# Interface mutations in a minibinder against a putative Mesorhizobium transcriptional regulator

The target is a putative transcriptional regulator from Mesorhizobium.

Target sequence: MGITYPQYLVLNALGEADGMSVGSIAHRLALESSTVTPLVKRMEQAGLVTRQRSQTDERQVQVDLTAAGRALLIQCNCLNETLIVRSGMTLAQIDALNRQVQALRNALSGGL

Starting binder sequence: MDIFESLRVNLAQLYKLTRRLGSPLAPIVKELFLSFVRLHWAPMFGEETARRNAEDFVEEDDAEVDASQ

Co-folded model of the target and the binder:
Amino acid sequence: MGITYPQYLVLNALGEADGMSVGSIAHRLALESSTVTPLVKRMEQAGLVTRQRSQTDERQVQVDLTAAGRALLIQCNCLNETLIVRSGMTLAQIDALNRQVQALRNALSGGL
Amino acid sequence: MDIFESLRVNLAQLYKLTRRLGSPLAPIVKELFLSFVRLHWAPMFGEETARRNAEDFVEEDDAEVDASQ
Repeated sequence: MGITYPQYLVLNALGEADGMSVGSIAHRLALESSTVTPLVKRMEQAGLVTRQRSQTDERQVQVDLTAAGRALLIQCNCLNETLIVRSGMTLAQIDALNRQVQALRNALSGGL
Repeated sequence: MDIFESLRVNLAQLYKLTRRLGSPLAPIVKELFLSFVRLHWAPMFGEETARRNAEDFVEEDDAEVDASQ
């Protein structure tokens, strides 16, 4: 299987939301547009996504999953469960960790 | 966004923030972020491939941050 982790992240984002621009994908994934653009181009060449100009704003390019992209995303469904098993953390512990990381981000961003 | 993706995003953003602030926390956050990515990806592609992918991913972010400063 020849995808990379960043490509999986793009698949996962598109699986949750229809027709995202490259900028929206980058923002959601906390990546730079300069990182996401070549990922999407390679994914299009592999038949995993399509890129199409928006009918309402032709300067905007929308990215959608193909059937092949969606099938590949389904093959990746076990990654979260396996992370729980390998880490030894419960889902509640993962959630608590996430909240603590978020709180620290907020404190360092706003406290200065 | 599911909780695992939220945690990945929060770790990545915390790393970028601590890098920008010059905080001694930055290397600690980096190690935690790398560990998360490796454990998450390893079942799909094996430990060595997951480790290399995680390091490449972080190195790409470091370059973007450095360029924007």

All structures and binding outcomes are in silico predictions from a model's assessment of the interface, not measurements.

## F4P and L39E

In the starting design, the first incumbent, binder Phe4 in helix 1 packs against target Asn80, Leu83, Ile84, Leu91 and Ile94. Binder Leu39 in helix 2 also touches Leu83. Together, F4P and L39E give a large predicted loss. The variant cannot be placed reliably on the target, perhaps because both mutations strip nonpolar surface from the same patch.

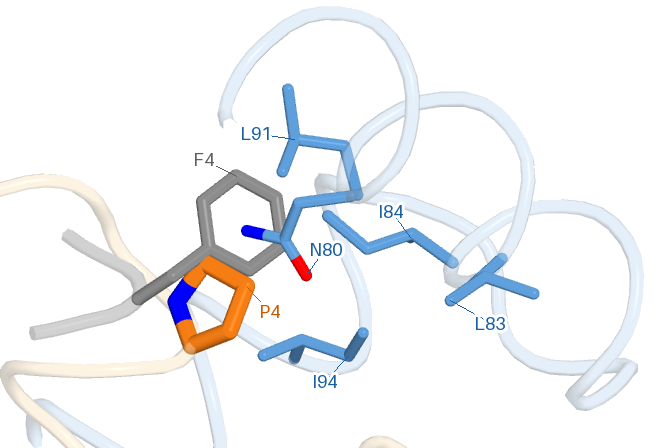
The F4P site with target Asn80, Leu83, Ile84, Leu91 and Ile94, with old side chain in gray, new in orange and target residues in blue. Only one of the repeated predictions is pictured each time, with dashes for its possible hydrogen bonds; only those that persist from model to model count as bonds in the text.

## W41A

Binder Trp41, in helix 2, lies against target Ile3, Thr4, Tyr5, Tyr8 and Leu79. W41A is predicted to boost binding greatly, and the variant becomes the incumbent. Ala41 touches only target Tyr5, while binder Asp2 gains hydrogen bonds to target Asn12 and Glu16, and binder Val9 meets target Leu29. Despite its extensive contacts, the bulky indole may have kept the binder from seating well.

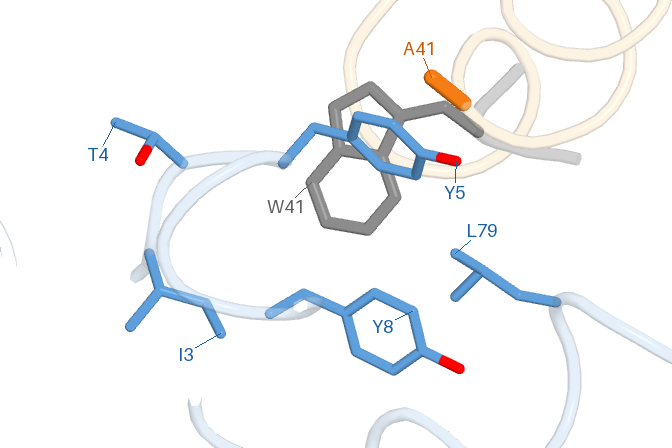
W41A beside target Ile3, Thr4, Tyr5, Tyr8 and Leu79.

## N53Q

Binder Asn53, in helix 3, rests on target Tyr5. With N53Q, predicted binding is essentially unchanged, and the incumbent stays. The longer amide also reaches target Pro6, apparently to no net benefit.

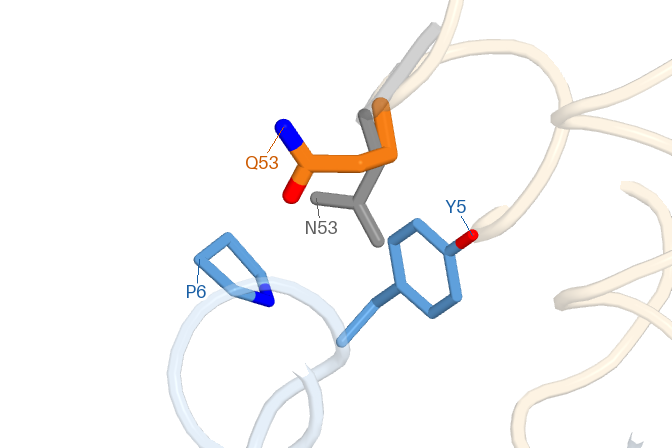
N53Q near target Tyr5 and Pro6.

## K16L and E64F

Binder Lys16, in helix 1, only grazes target Ala30, and binder Glu64, in helix 3, sits near the like-charged target Glu32. The K16L and E64F variant is far inferior by the score. Leu16 finds no stable partner, Phe64 merely brushes Ala30, and the binder's N-terminus loses its hydrogen bonds to target Asn12 and Glu16. Both nonpolar groups seem to lack a surface to bury against, though their separate effects are unknown.

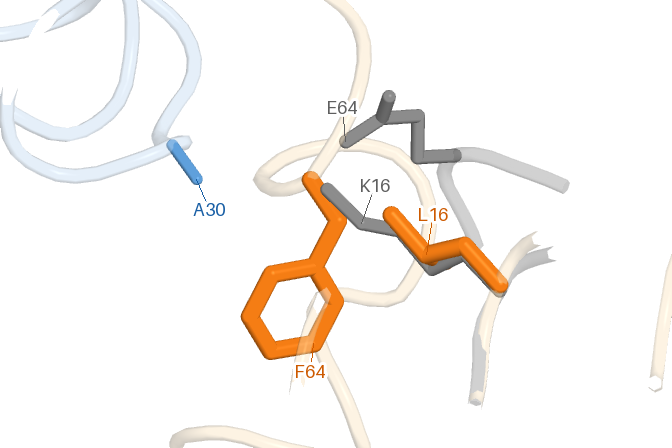
E64F and K16L near target Ala30, with the old binder overlaid on the new pose.

## N10W and F45K

Binder Asn10, in helix 1, hydrogen-bonds to target Asn98 and Arg105 and packs against Val101 and Gln102. Binder Phe45, in a loop, covers target Ile3, Thr4 and Tyr5. With N10W and F45K, predicted affinity decreases sharply. No dependable binding mode emerges. Either crowding a polar site with an indole or replacing a packed ring with a charge could be responsible.

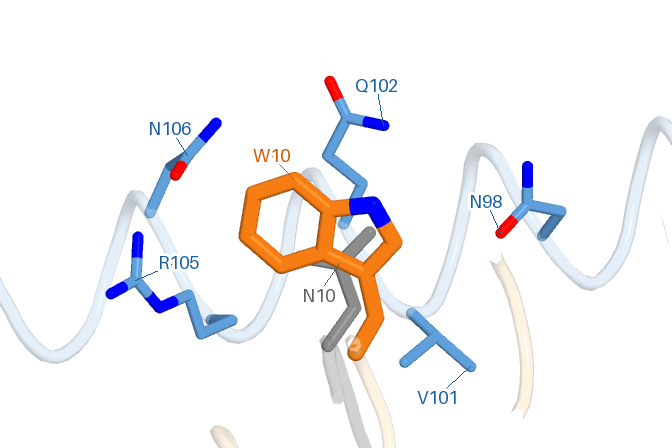
The N10W site with target Asn98, Val101, Gln102, Arg105 and Asn106.

## H40F and E64R

Binder His40, in helix 2, hydrogen-bonds to target Tyr5 and Asn80 and lies against Leu79 and Leu83, while binder Glu64 neighbors target Glu32. Combining H40F with E64R is predicted to diminish binding severely. The pose becomes uncertain. Phenylalanine cannot supply the imidazole's hydrogen bonds, a plausible cause, but the charge reversal may also contribute.

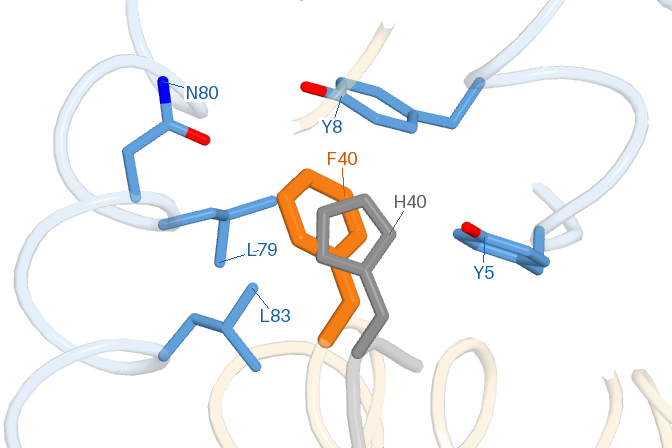
The H40F site with target Tyr5, Tyr8, Leu79, Asn80 and Leu83.

## F45Y and E60M

Binder Phe45 packs on target Ile3, Thr4 and Tyr5. Binder Glu60, in helix 3, hydrogen-bonds to target Thr35 and the backbone of Glu32, close to that residue's negative charge. F45Y with E60M yields a predicted gain, and this variant, which retains W41A, becomes the incumbent.

Tyr45 stays against target Thr4 and Tyr5 and adds a hydrogen bond to the Tyr5 backbone. Met60 packs on target Thr35, and binder Leu39 now reaches target Arg86. The new hydrogen bond, relief of charge repulsion, or both may account for the gain.

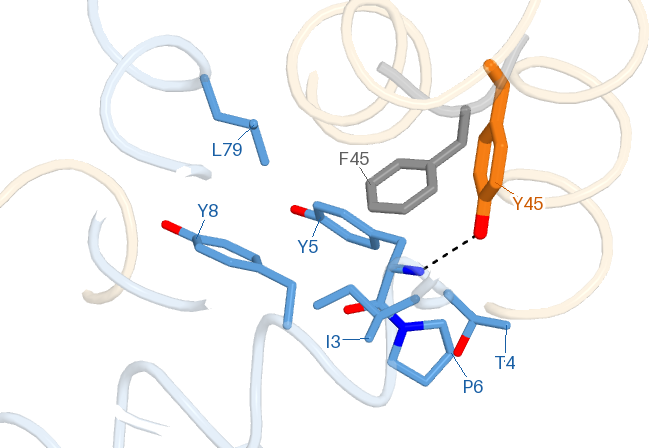
F45Y among target Ile3, Thr4, Tyr5, Pro6, Tyr8 and Leu79.

## L39E

Binder Leu39 contacts target Leu83, Arg86 and Ser87. L39E alone is far inferior to the incumbent by the score. Glu39 forms a salt bridge with Arg86 but gives up the packing on Leu83 and Ser87. An exposed ion pair, competing with water, probably cannot repay the lost hydrophobic contact.

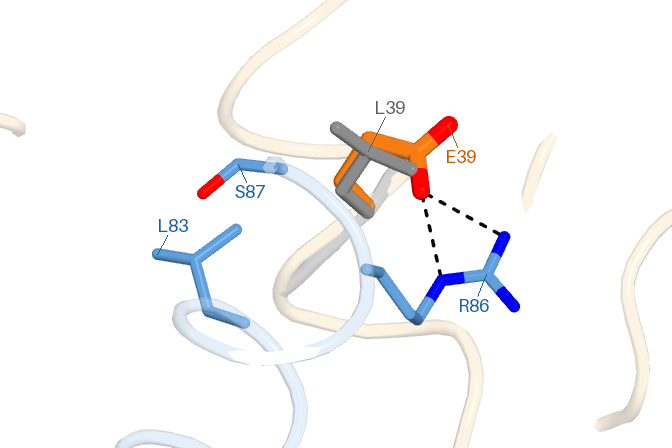
L39E beside target Leu83, Arg86 and Ser87.

## I3V and F4P

Binder Ile3, in helix 1, touches target Ile94 and Asp95, and binder Phe4 occupies the adjoining nonpolar patch. Predicted binding is greatly reduced by I3V with F4P. Val3 keeps both partners, whereas Pro4 retains target Asn80, Leu83 and Leu91 but loses Ile84 and Ile94. The small proline ring probably underfills the site, although this pairing does not isolate it.

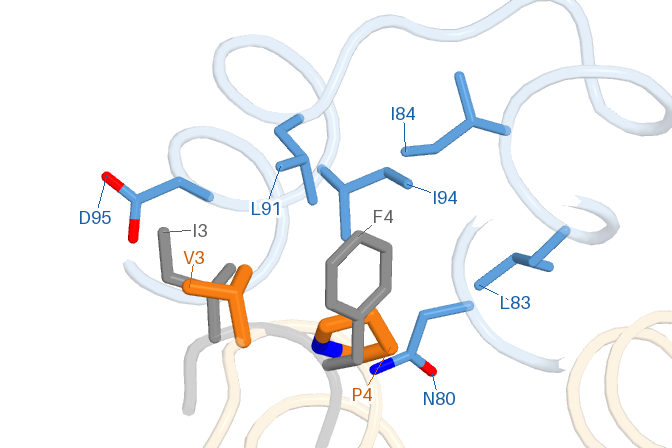
F4P and I3V with target Asn80, Leu83, Ile84, Leu91, Ile94 and Asp95.

## Q13D and L39E

Binder Gln13, in helix 1, spans target Ala30 and Arg105, and binder Leu39 packs on target Leu83, Arg86 and Ser87. Q13D with L39E brings a large predicted loss. Asp13 forms a salt bridge with Arg105 but leaves Ala30, and Glu39 again pairs with Arg86 at the expense of packing. L39E does comparable harm alone, so the effect of Q13D is unresolved.

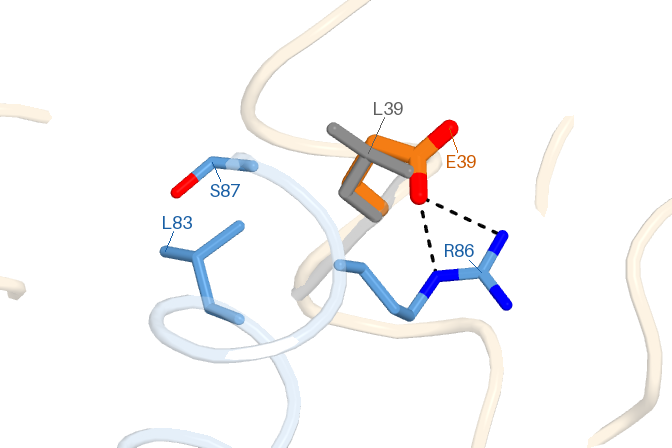
L39E with target Leu83, Arg86 and Ser87.

## R8A and E47D

Binder Arg8, in helix 1, lies along target Tyr5 and Leu9 and hydrogen-bonds to the Leu29 backbone. Binder Glu47, in helix 3, forms a salt bridge with target Arg86. With R8A and E47D, predicted affinity decreases steeply. Asp47 preserves the bridge, but Ala8 touches only Tyr5. Losing the arginine's reach is the likelier cause, though neither mutation is tested alone.

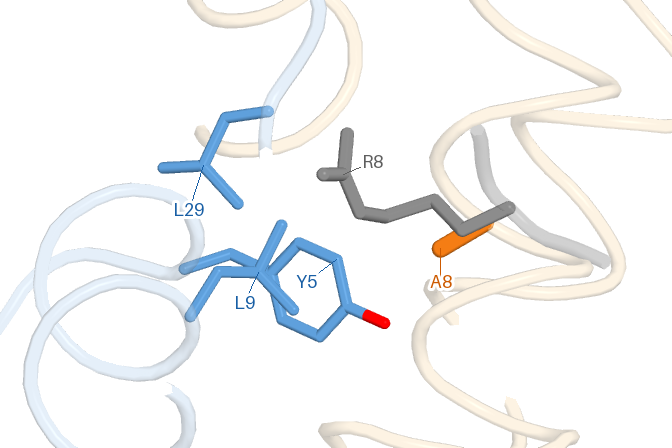
R8A near target Tyr5, Leu9 and Leu29.

## Q13D and N53Q

Binder Gln13 contacts target Ala30 and Arg105, and binder Asn53 contacts target Tyr5. The variant carrying Q13D and N53Q is inferior by the score. Asp13 again trades Ala30 for a salt bridge with Arg105, while Gln53 touches target Thr4 and hydrogen-bonds to the Tyr5 backbone. Binder Val9 and Asn10 lose packing on target Leu29 and Val101, respectively, which may outweigh the new polar contacts.

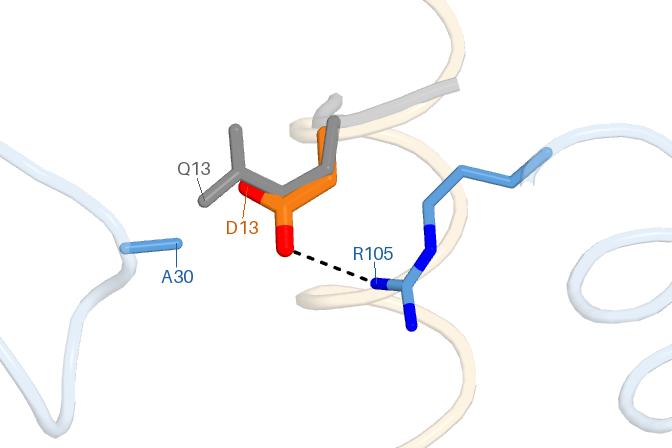
Q13D with target Ala30 and Arg105.

## F4P and P43A

Binder Phe4 sits in the patch around target Leu83, and binder Pro43, in helix 2, touches target Leu79 and Thr82. F4P with P43A is predicted to diminish binding strongly. Ala43 keeps both contacts, while Pro4 again fails to reach target Ile84 and Ile94, pointing to the missing phenyl ring as the probable cause.

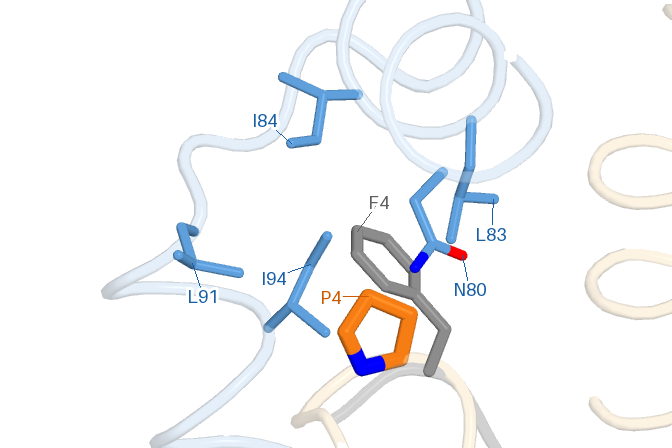
F4P among target Asn80, Leu83, Ile84, Leu91 and Ile94.

## N53Q and M60H

Binder Asn53 and Met60 rest on target Tyr5 and Thr35, respectively. Predicted binding is reduced with N53Q and M60H. Gln53 only skims target Tyr5 and Pro6, and His60 hardly reaches Thr35. Looser packing along helix 3 may be responsible, but the two mutations cannot be separated here.

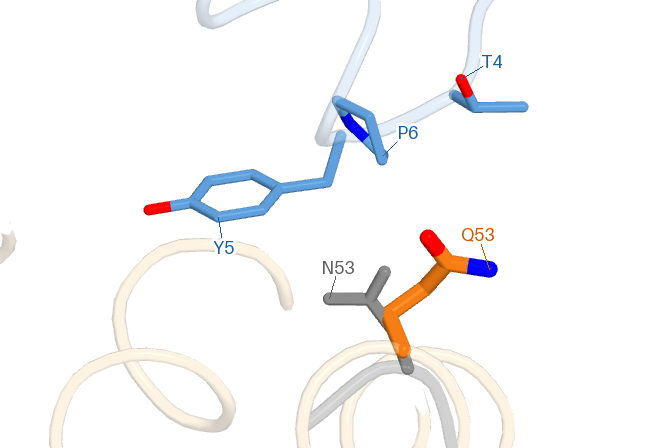
N53Q near target Thr4, Tyr5 and Pro6.

## D61L

Binder Asp61, in helix 3, makes marginal contact with target Ala30. D61L gives a predicted loss. Leu61 only brushes target Ala30 and Leu31, and binder Arg8 loses its hydrogen bond to the target Leu29 backbone. The leucine appears to bury too little to offset that disturbance.

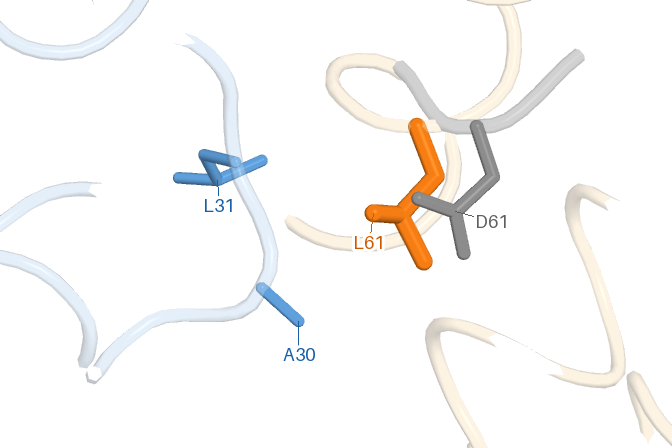
D61L near target Ala30 and Leu31.

## N53Q

Binder Asn53 packs on target Tyr5 in an incumbent that now includes Tyr45 and Met60. On this background, N53Q decreases predicted affinity. Gln53 hydrogen-bonds to the Tyr5 backbone, but binder Val9 and Met44 lose contact with target Leu29 and Thr4, respectively. Since the mutation was neutral earlier, it may interfere with Tyr45, which bonds to the same residue's backbone. It could also account for the losses when paired with Q13D or M60H.

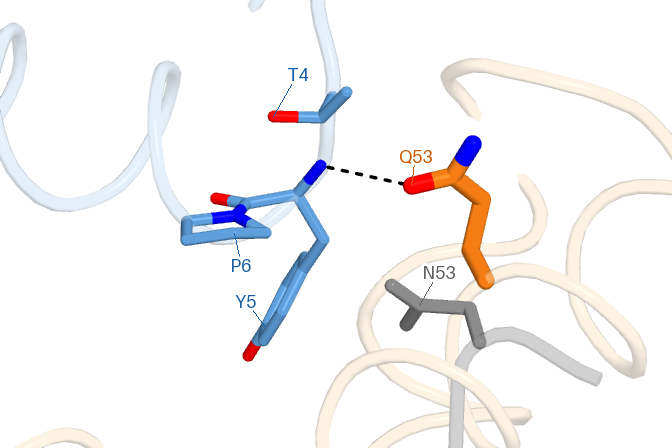
N53Q with target Thr4, Tyr5 and Pro6.

## I3V

Binder Ile3 lies against target Ile94 and Asp95. I3V leaves predicted binding about the same, and the incumbent is retained. Val3 keeps both contacts and adds target Asn98, so the extra carbon seems dispensable. This implicates F4P in the loss seen with I3V and F4P together.

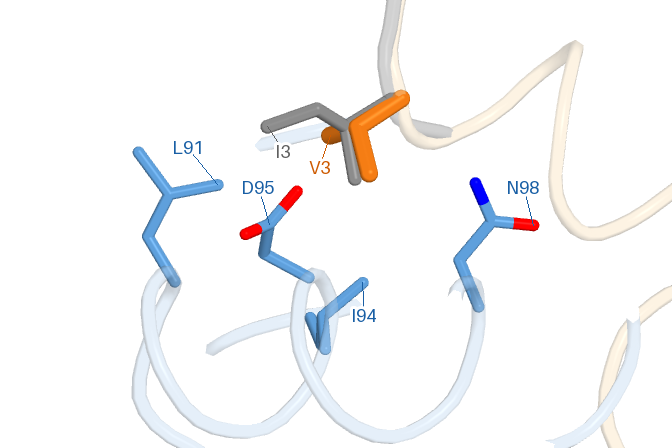
I3V with target Leu91, Ile94, Asp95 and Asn98.

## Resulting design

The best design carries W41A, F45Y and E60M. It is far superior to the start by the score, and its interface is predicted with confidence.

Final binder sequence: MDIFESLRVNLAQLYKLTRRLGSPLAPIVKELFLSFVRLHAAPMYGEETARRNAEDFVEMDDAEVDASQ

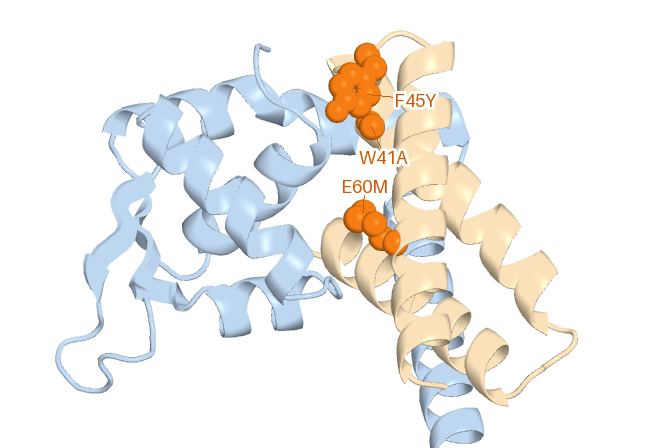
The whole final complex, with the target in pale blue, the binder in pale orange and side chains that differ from the start as orange spheres.

## What the predictions favor

On binder helix 1, the predictions favor a large nonpolar residue at position 4, against target Leu83, Ile84, Leu91 and Ile94, while position 3 accepts isoleucine or valine. Binder Leu7, Leu11, Leu14 and Leu17, none of them varied, line the target helix from Leu97 to Leu108. Binder Arg8 and Asn10 supply hydrogen bonds that appear worth keeping, although each was changed only in combination.

On helix 2, they favor leucine over glutamate at position 39, by target Leu83, and probably a hydrogen-bonding histidine at 40. Position 41 does best small, and in the final model binder Met44 covers the target residues that Trp41 once touched. Further along, the favored combination is tyrosine at 45 and a short amide at 53, both on target Tyr5, with methionine at 60 on target Thr35.

The predictions disfavor proline at binder position 4, tryptophan at 41 and nonpolar residues at the fringe near target Ala30. They also give no support to trading packing for salt bridges with target Arg86 or Arg105.